The starting design was a 64-residue minibinder modelled against homogentisate 1,2-dioxygenase from Methylobacteriaceae, with three helices and a C-terminal tail touching the target. The structures and effects described here all come from computational prediction, and none was measured.

Target: MRRGLVTVAALLSGGLAQAAEVGCEPLAWTLDTERALIAAATEAGDRSSPPLARRLVMRPLSEVALPKPPERAPRDAGAHAGLASVTVPEPGLYRVTLDAEGWLDAIQDGTYRRAEAFTGVRDCPGIRKSVRFRLDAGPVTIQVTGPGGAIGLAVTREP

Starting design: MEVTKEELKEIVEVNKAFTSGKPTEESYAFYREFRAKHGLKDQQEVYDLLEKNGIDPRDEGIDI

Modelled complex:
């Protein structure tokens, strides 16, 4: 009975690290900063302007007053939603990055802002997708709809 | 650089696997070869090529 419990676990851990590298390969741009921001995020957060990150609570759609319907229908009926208020200090391109499945709308001045670019994968640890929006200075609502009860979100400026 | 309808269908299925399915070694191999053949730097340039060919990636079920 003196089998090293560590041996099997260590090998499996090594395999997970290898799979994670491959699963990140399709991403169109590097998201290491966003991954770190999301990993450190709390529900309250500490910033209202980019760079910011939040652990966003996602409530059933029936419990959330959305400013606008999701621009594309949710994959699951009875999905969840969450809202983040962001103050954009300067007009420009911004990334909104998620660590889990979710649809993103950026709503400003009562309109959906167009996603100019997007990248996403299912198998990259800490990163599910990132969407680039052109935003004006001022308040923006980031609206997330998706299946989970919580999601990590970061908003960063494109360099 | 001409892209065929068959290649477009396959790259759509590959990207669906990346975002909502189970990609295989064949998926990654096709993705690398497709990008190399058409001079595409990354996933966004693949999506740009799809859009130039009248294909909206999100309408096809690429979950982004």
């Amino acid at each position: 009975m003196r089998r090293g419990l560590v041996t099997v676990a260590a090998l499996l851990s090594g395999g997970l690290a290898q799979a994670a590298e491959v699963g990140c390969e399709p991403l169109a741009w590097t998201l290491d900063t966003e991954r770190a921001l999301i990993a450190a995020a709390t529900e309250a957060g500490d910033r209202s302007s980019p760079p910011l990150a939040r652990r966003l609570v996602m409530r059933p759609l029936s419990e959330v007053a959305l400013p606008k319907p999701p621009e594309r229908a949710p994959r699951d009926a009875g999905a969840h939603a969450g809202l983040a208020s962001v103050t954009v200090p300067e007009p420009g391109l911004y990334r909104v990055t998620l660590d889990a499945e979710g649809w993103l709308d950026a709503i400003q001045d009562g309109t959906y802002r167009r996603a100019e670019a997007f990248t996403g994968v299912r198998d990259c640890p800490g990163i599910r997708k990132s969407v680039r929006f052109r935003l004006d200075a001022g308040p923006v609502t980031i609206q997330v709809t998706g299946p989970g009860g919580a999601i990590g979100l970061a908003v960063t400026r494109e360099p | 650089m001409e892209v065929t309808k068959e290649e477009l269908k396959e790259i759509v299925e590959v990207n669906k696997a990346f975002t909502s399915g189970k990609p295989t070694e064949e998926s990654y191999a096709f993705y690398r070869e497709f990008r190399a053949k058409h001079g595409l730097k990354d996933q966004q340039e693949v999506y740009d090529l799809l859009e130039k060919n009248g294909i909206d990636p999100r309408d096809e079920g690429i979950d982004i």

Binder F18, Y28, Y31 and Q43 gathered around target P26, while binder R32 paired with target E25. From the third helix, Q43, Q44 and Y47 lay along the target strand from A117 to G120. The tail brought binder R58 and I64 against target F118, and its aspartates faced target R72, R75 and R128.

The first mutant, F18M/S20D, was predicted to bind far more loosely than the start. In the first helix, methionine kept the phenylalanine's contact with target P26 and its backbone hydrogen bond to R122. D20 made salt bridges to target R75 and R128, but sat near E101, a like charge. Binder Y31 and D63 lost hydrogen bonds, so the new ion pairs may have cost some fit elsewhere.

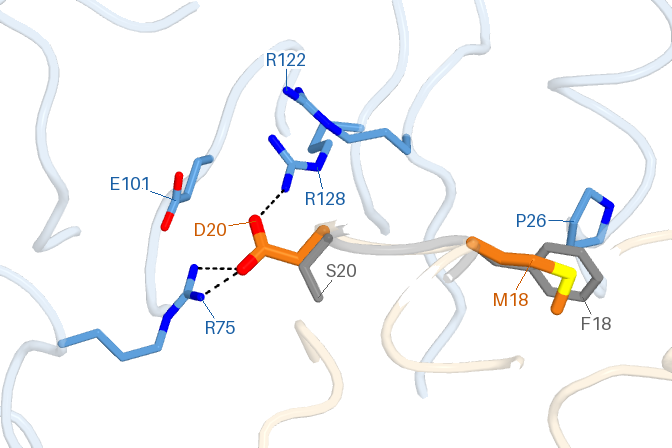
F18M/S20D with target P26, R75, E101, R122 and R128, showing old side chains in gray, new ones in orange and target residues in blue. Dashes in these pictures mark polar contacts in a single prediction; the text goes by what most predictions agree on, which may be fewer bonds.

Relative to the start, F18Q/D63E made a much poorer predicted binder. It could not be placed reliably on the target. Glutamine put a polar amide where a ring had met target P26, and glutamate lengthened the acid that had paired with target R75 and R128. Either could have been responsible.

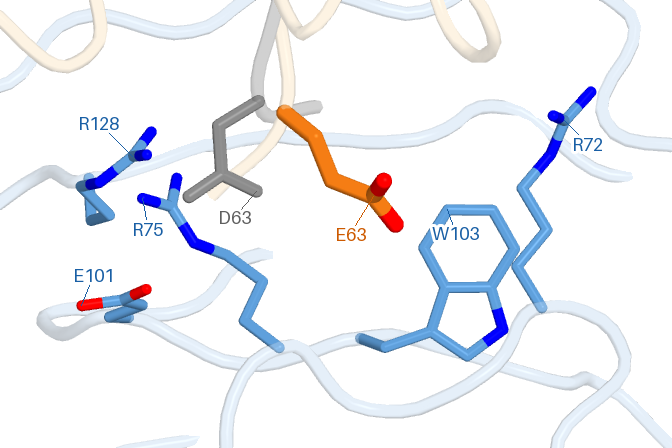
D63E laid onto the earlier pose, near target R75, E101 and R128.

The sequence containing T19Y/Y31W was expected to bind much more weakly, and its position was uncertain. Both substitutions added bulk, one where the binder hydrogen-bonded to target R128 through a backbone group, the other against target P26. Crowding was possible, but there were no dependable contacts to show it.

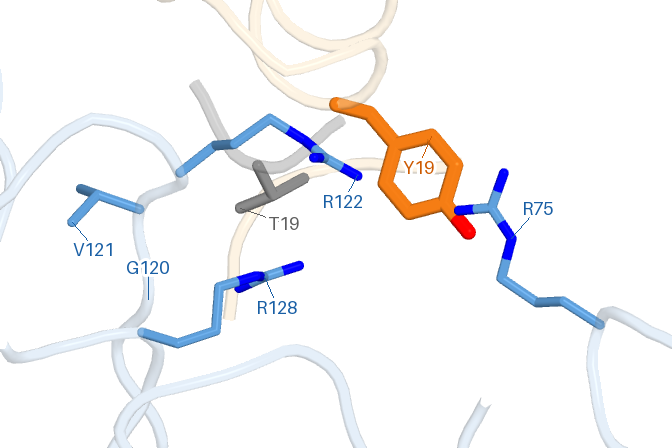
T19Y laid onto the earlier pose, beside target G120, V121, R122 and R128.

With D56E/D63S swapped in, the binder ended up far weaker in the model. D56 had formed a salt bridge with target R72, which the longer glutamate did not keep. S63 gave up the aspartate's interactions with target R75 and R128 and only grazed F118. The tail had apparently lost its hold at both places.

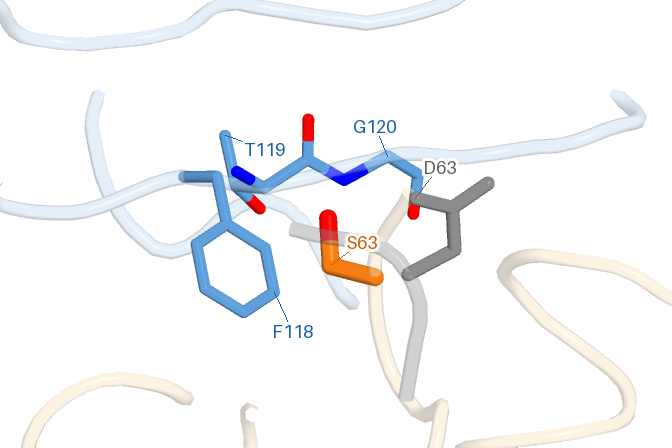
D63S near target F118, T119 and G120, with the old binder laid onto the new pose.

Next came S20T/R32Q, a far looser predicted binder with no trustworthy placement. S20 had only brushed target R75 and R122, whereas R32, in the second helix, had paired with target E25. Neutral glutamine cannot make that salt bridge, a plausible cost, though the branched threonine may also have mattered.

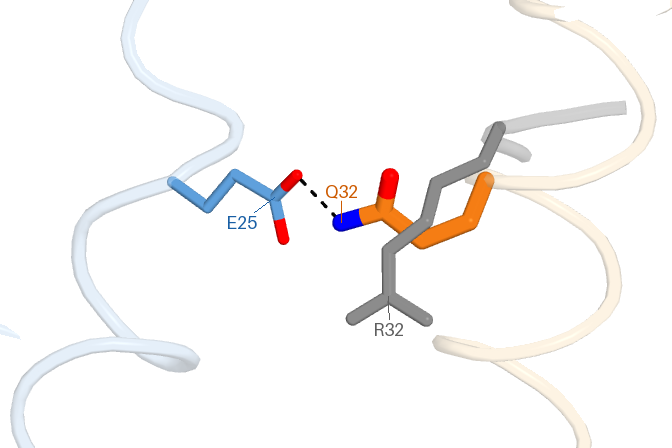
R32Q and target E25.

Against the starting design, P23D/Y28F greatly reduced predicted binding and left the docking unresolved. Replacing the loop proline removed a backbone restraint and put an acid near target D123. Phenylalanine retained the ring that had rested on target V22 and P26, but lacked its hydroxyl.

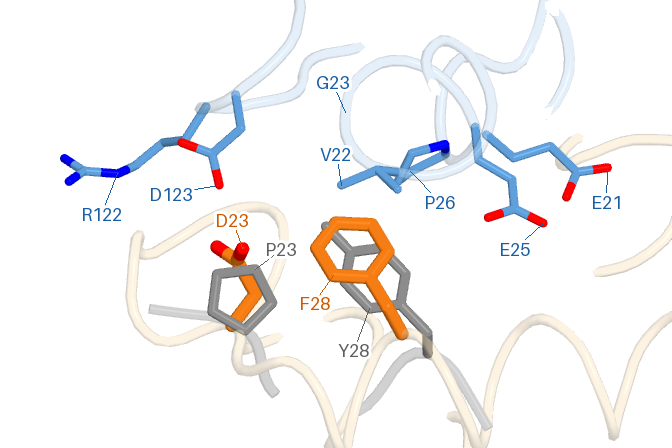
P23D/Y28F with target V22, E25, P26 and D123.

The mutant carrying R35M/R58Q bound less tightly in the calculation. M35 lost the arginine's marginal contact with target E25. Q58 replaced a like-charge encounter with target R72 by a hydrogen bond, but no longer lay against W103 and F118. Arginine's long chain and flat guanidinium suit aromatic surfaces, which may have been worth more than the relief of repulsion.

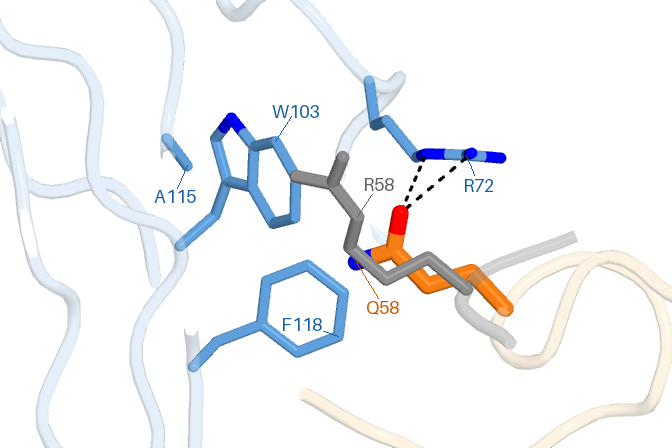
R58Q with target R72, W103 and F118.

Introducing T19V/S20H left the binder much weaker by prediction. Valine has threonine's shape without its hydroxyl, and the hydrogen bond to target R128 disappeared. H20 gained hydrogen bonds to target R75 and R122, but binder Y31, D42 and Q43 all lost interactions, suggesting that the disturbance had spread across the interface.

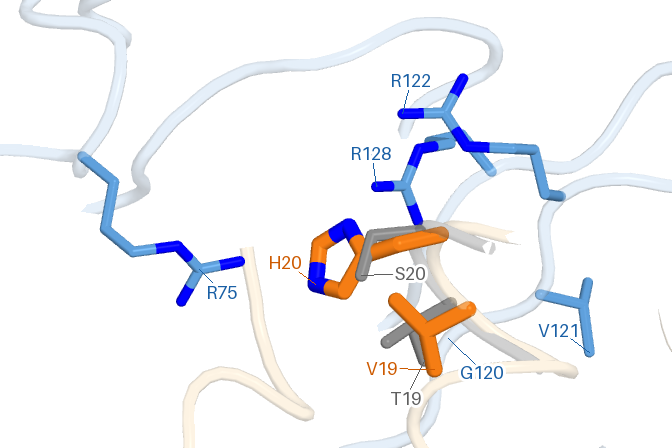
T19V/S20H with target R75, G120, R122 and R128.

For R35H/Q43H, the prediction was far looser binding and no settled arrangement. R35 had been peripheral, but Q43, early in the third helix, had touched target P26 and A28 and hydrogen-bonded to T119 and the G120 backbone. A rigid imidazole might not reproduce the reach of that flexible amide.

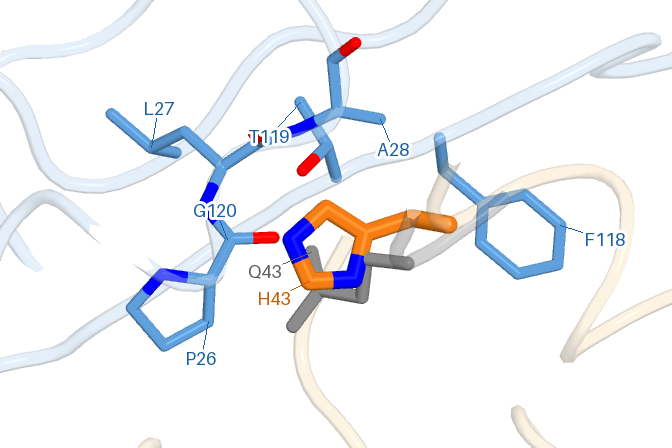
Q43H laid onto the earlier pose, among target P26, A28, T119 and G120.

Compared with the start, T19S/Q44L gave a much poorer computed binder, whose placement was again doubtful. Serine kept a hydroxyl but dropped the methyl near target R128. Leucine could offer a nonpolar surface to target A117, but had no amide to replace the glutamine's hydrogen bond to the F118 backbone.

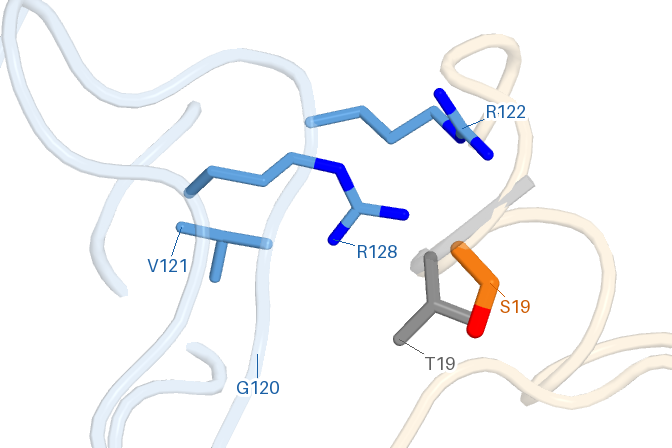
T19S beside target G120, V121, R122 and R128.

The sequence with Q44K/D59K was modelled as binding far more loosely. K44 left target A117 and F118 and merely skimmed A28. In the tail, K59 lost the aspartate's salt bridge to target R72, as one would expect on reversing a charge opposite an arginine. Binder Q43 also lost its hydrogen bond to target T119.

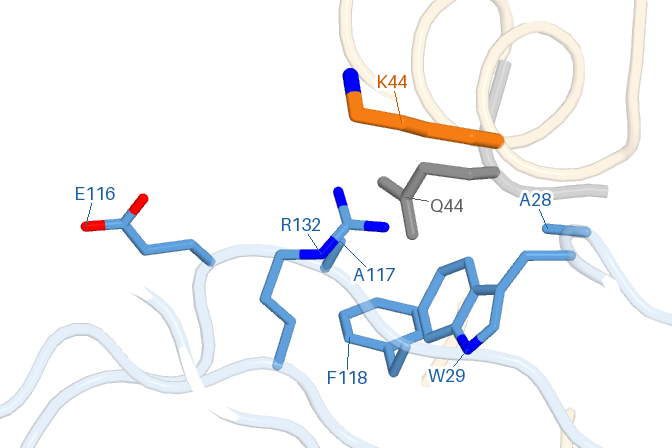
Q44K with target A28, W29, A117 and F118.

With F18L/T19S, predicted binding ended up much weaker, and no convincing complex emerged. Both side chains shrank at the end of the first helix, which had met target P26, R122 and R128. Keeping one hydrophobic and the other hydroxylated was not enough, perhaps because this spot depended on their exact shapes.

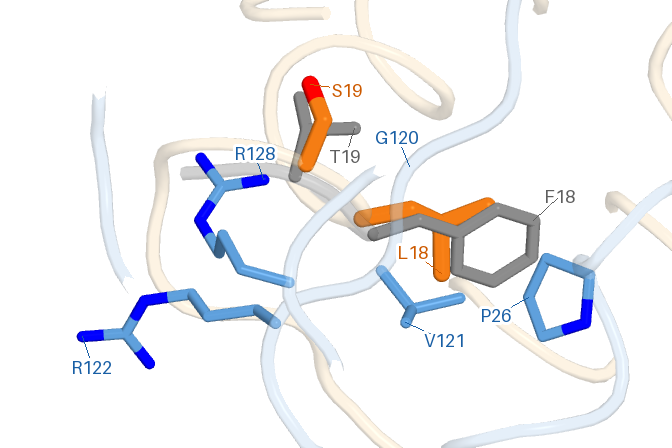
F18L/T19S with target P26, R122 and R128.

The next mutant, D42N/N53H, was predicted to bind more tightly and became the best design so far. In the loop before the third helix, asparagine touched target A28 as aspartate had, and position 53 made no lasting target contact before or after. The contacts did not explain the gain, although a neutral amide may be easier than a carboxylate to hold against alanine.

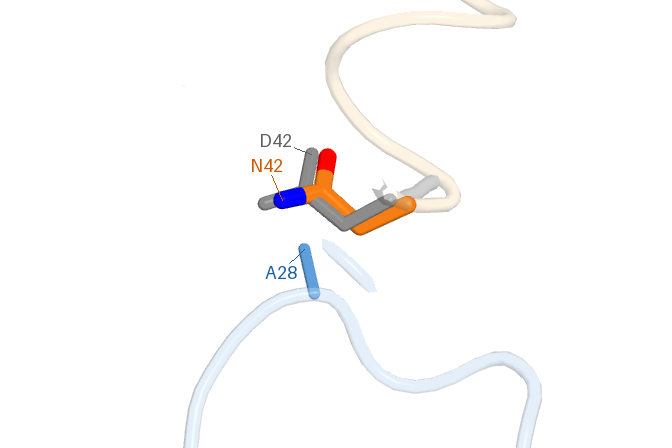
D42N and target A28.

Relative to this new best design, N42F/D63S made a far poorer predicted binder that could not be docked with any certainty. Phenylalanine put a large ring in place of the small amide at target A28, and serine removed the charge that had paired with target R128. D63S had now featured in two large losses, though never alone.

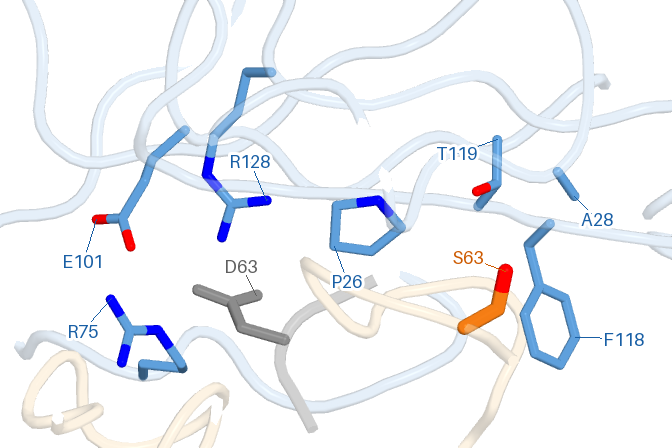
D63S laid onto the earlier pose, with target R75, E101, F118 and R128.

The sequence containing F18A/R58Q was expected to bind much more loosely, and its orientation was unclear. Alanine removed the ring at target P26, while glutamine shortened the side chain covering target W103 and F118. The binder had probably given up buried surface in both regions.

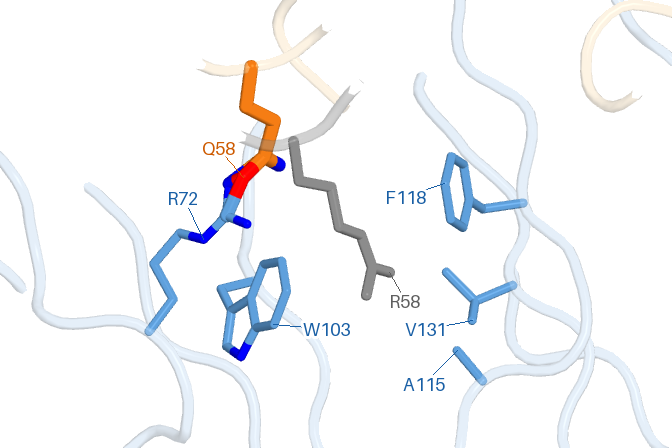
R58Q with target R72, W103 and F118.

Swapping in S27Q/Y31W produced a stronger predicted binder, and both substitutions were carried forward. Position 27 stayed clear of the target. W31 still lay against target P26, although the tyrosine's hydrogen bond was gone and binder Y28 no longer touched that proline. The broader indole may have covered the proline ring better. Its acceptance here also suggested that T19Y had been the trouble in the earlier pairing.

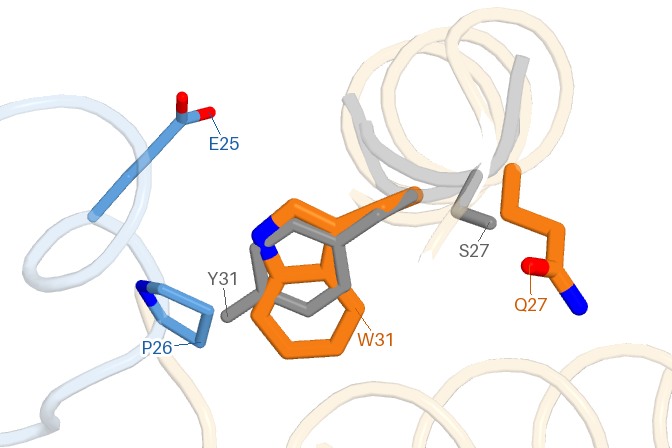
S27Q/Y31W near target E25 and P26.

Then came D48E/D63K, which was computed to bind more tightly still and became the best design so far. Neither acid at position 48 engaged the target. K63 kept the backbone hydrogen bond to target R128, while losing both the salt bridge to it and the like-charge approach to E101. Relief of that repulsion may have helped, but the earlier serine mutants suggested that removing the acid was not sufficient.

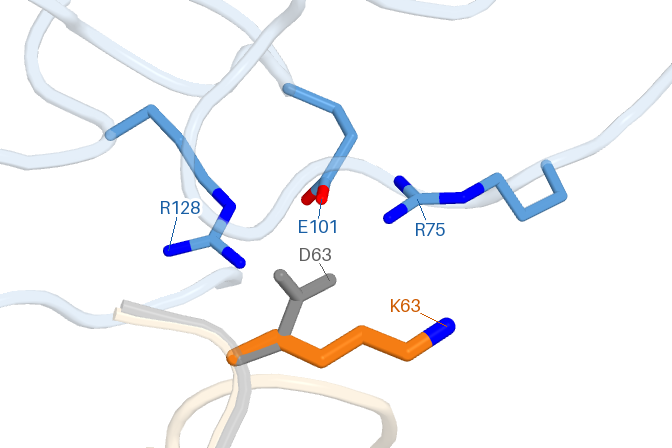
D63K with target R75, E101 and R128.

Against the best design so far, T19V/P57V lowered predicted binding sharply. V19 again lost the hydrogen bond to target R128, while V57 touched target F118 as the proline had. Binder K63 gained a salt bridge to target E101 and Q44 a hydrogen bond to the F118 backbone, but R35 lost its pairing with target E25. The repeated loss at position 19 cast suspicion on that valine, though removing the proline could also have loosened the tail.

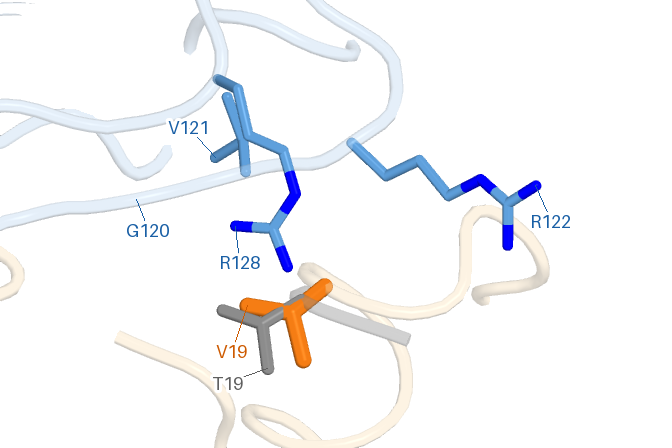
T19V beside target G120, V121, R122 and R128.

The mutant containing W31Y/K63R bound more loosely in the prediction. Tyrosine met target P26 without recovering its original hydrogen bond. R63 lost the lysine's backbone hydrogen bond to target R128 and lay against R75, a like charge. Among other shifts, binder R35 lost its salt bridge to target E25 and N42 its hydrogen bond to the A28 backbone. Either the smaller ring or the bulkier cation could have caused the decline.

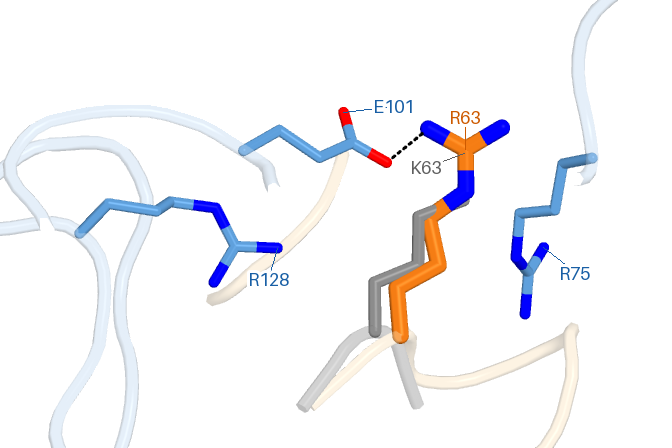
K63R with target R75, E101 and R128.

The best design overall therefore carried S27Q/Y31W/D42N/D48E/N53H/D63K. It was predicted to bind far better than the start, with a confidently modelled interface.

Final design: MEVTKEELKEIVEVNKAFTSGKPTEEQYAFWREFRAKHGLKNQQEVYELLEKHGIDPRDEGIKI

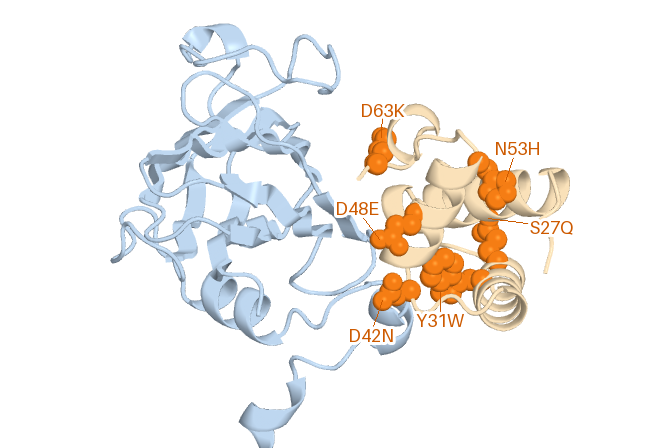
The final complex, with the target pale blue, the binder pale orange and side chains that differ from the start as orange spheres.

The predictions favored an aromatic cluster on the target's V22 to P26 stretch, made of binder F18, Y28 and W31, with arginines at binder positions 32 and 35 facing target E25. Amides at binder positions 42 to 44 suited target A28, W29 and the strand from A117 to G120, where they could supply hydrogen bonds. Target F118 was covered by binder Y47, P57, R58 and I64, and target R72 was met by the short acids D56 and D59. Near target R122 and R128, the models favored the backbone hydrogen bonds made with binder T19, S20 and K63, and that lysine fared better than an acid close to target E101.

Since substitutions always came in pairs, these preferences remain inferences, and Q27, E48 and H53 had no evident interface role. The predictions argued against replacing binder F18 or T19, even conservatively, against shortening R58, and against trading the amides at 43 and 44 or the acids facing target R72. New salt bridges or hydrogen bonds did not rescue mutants that disturbed the existing fit.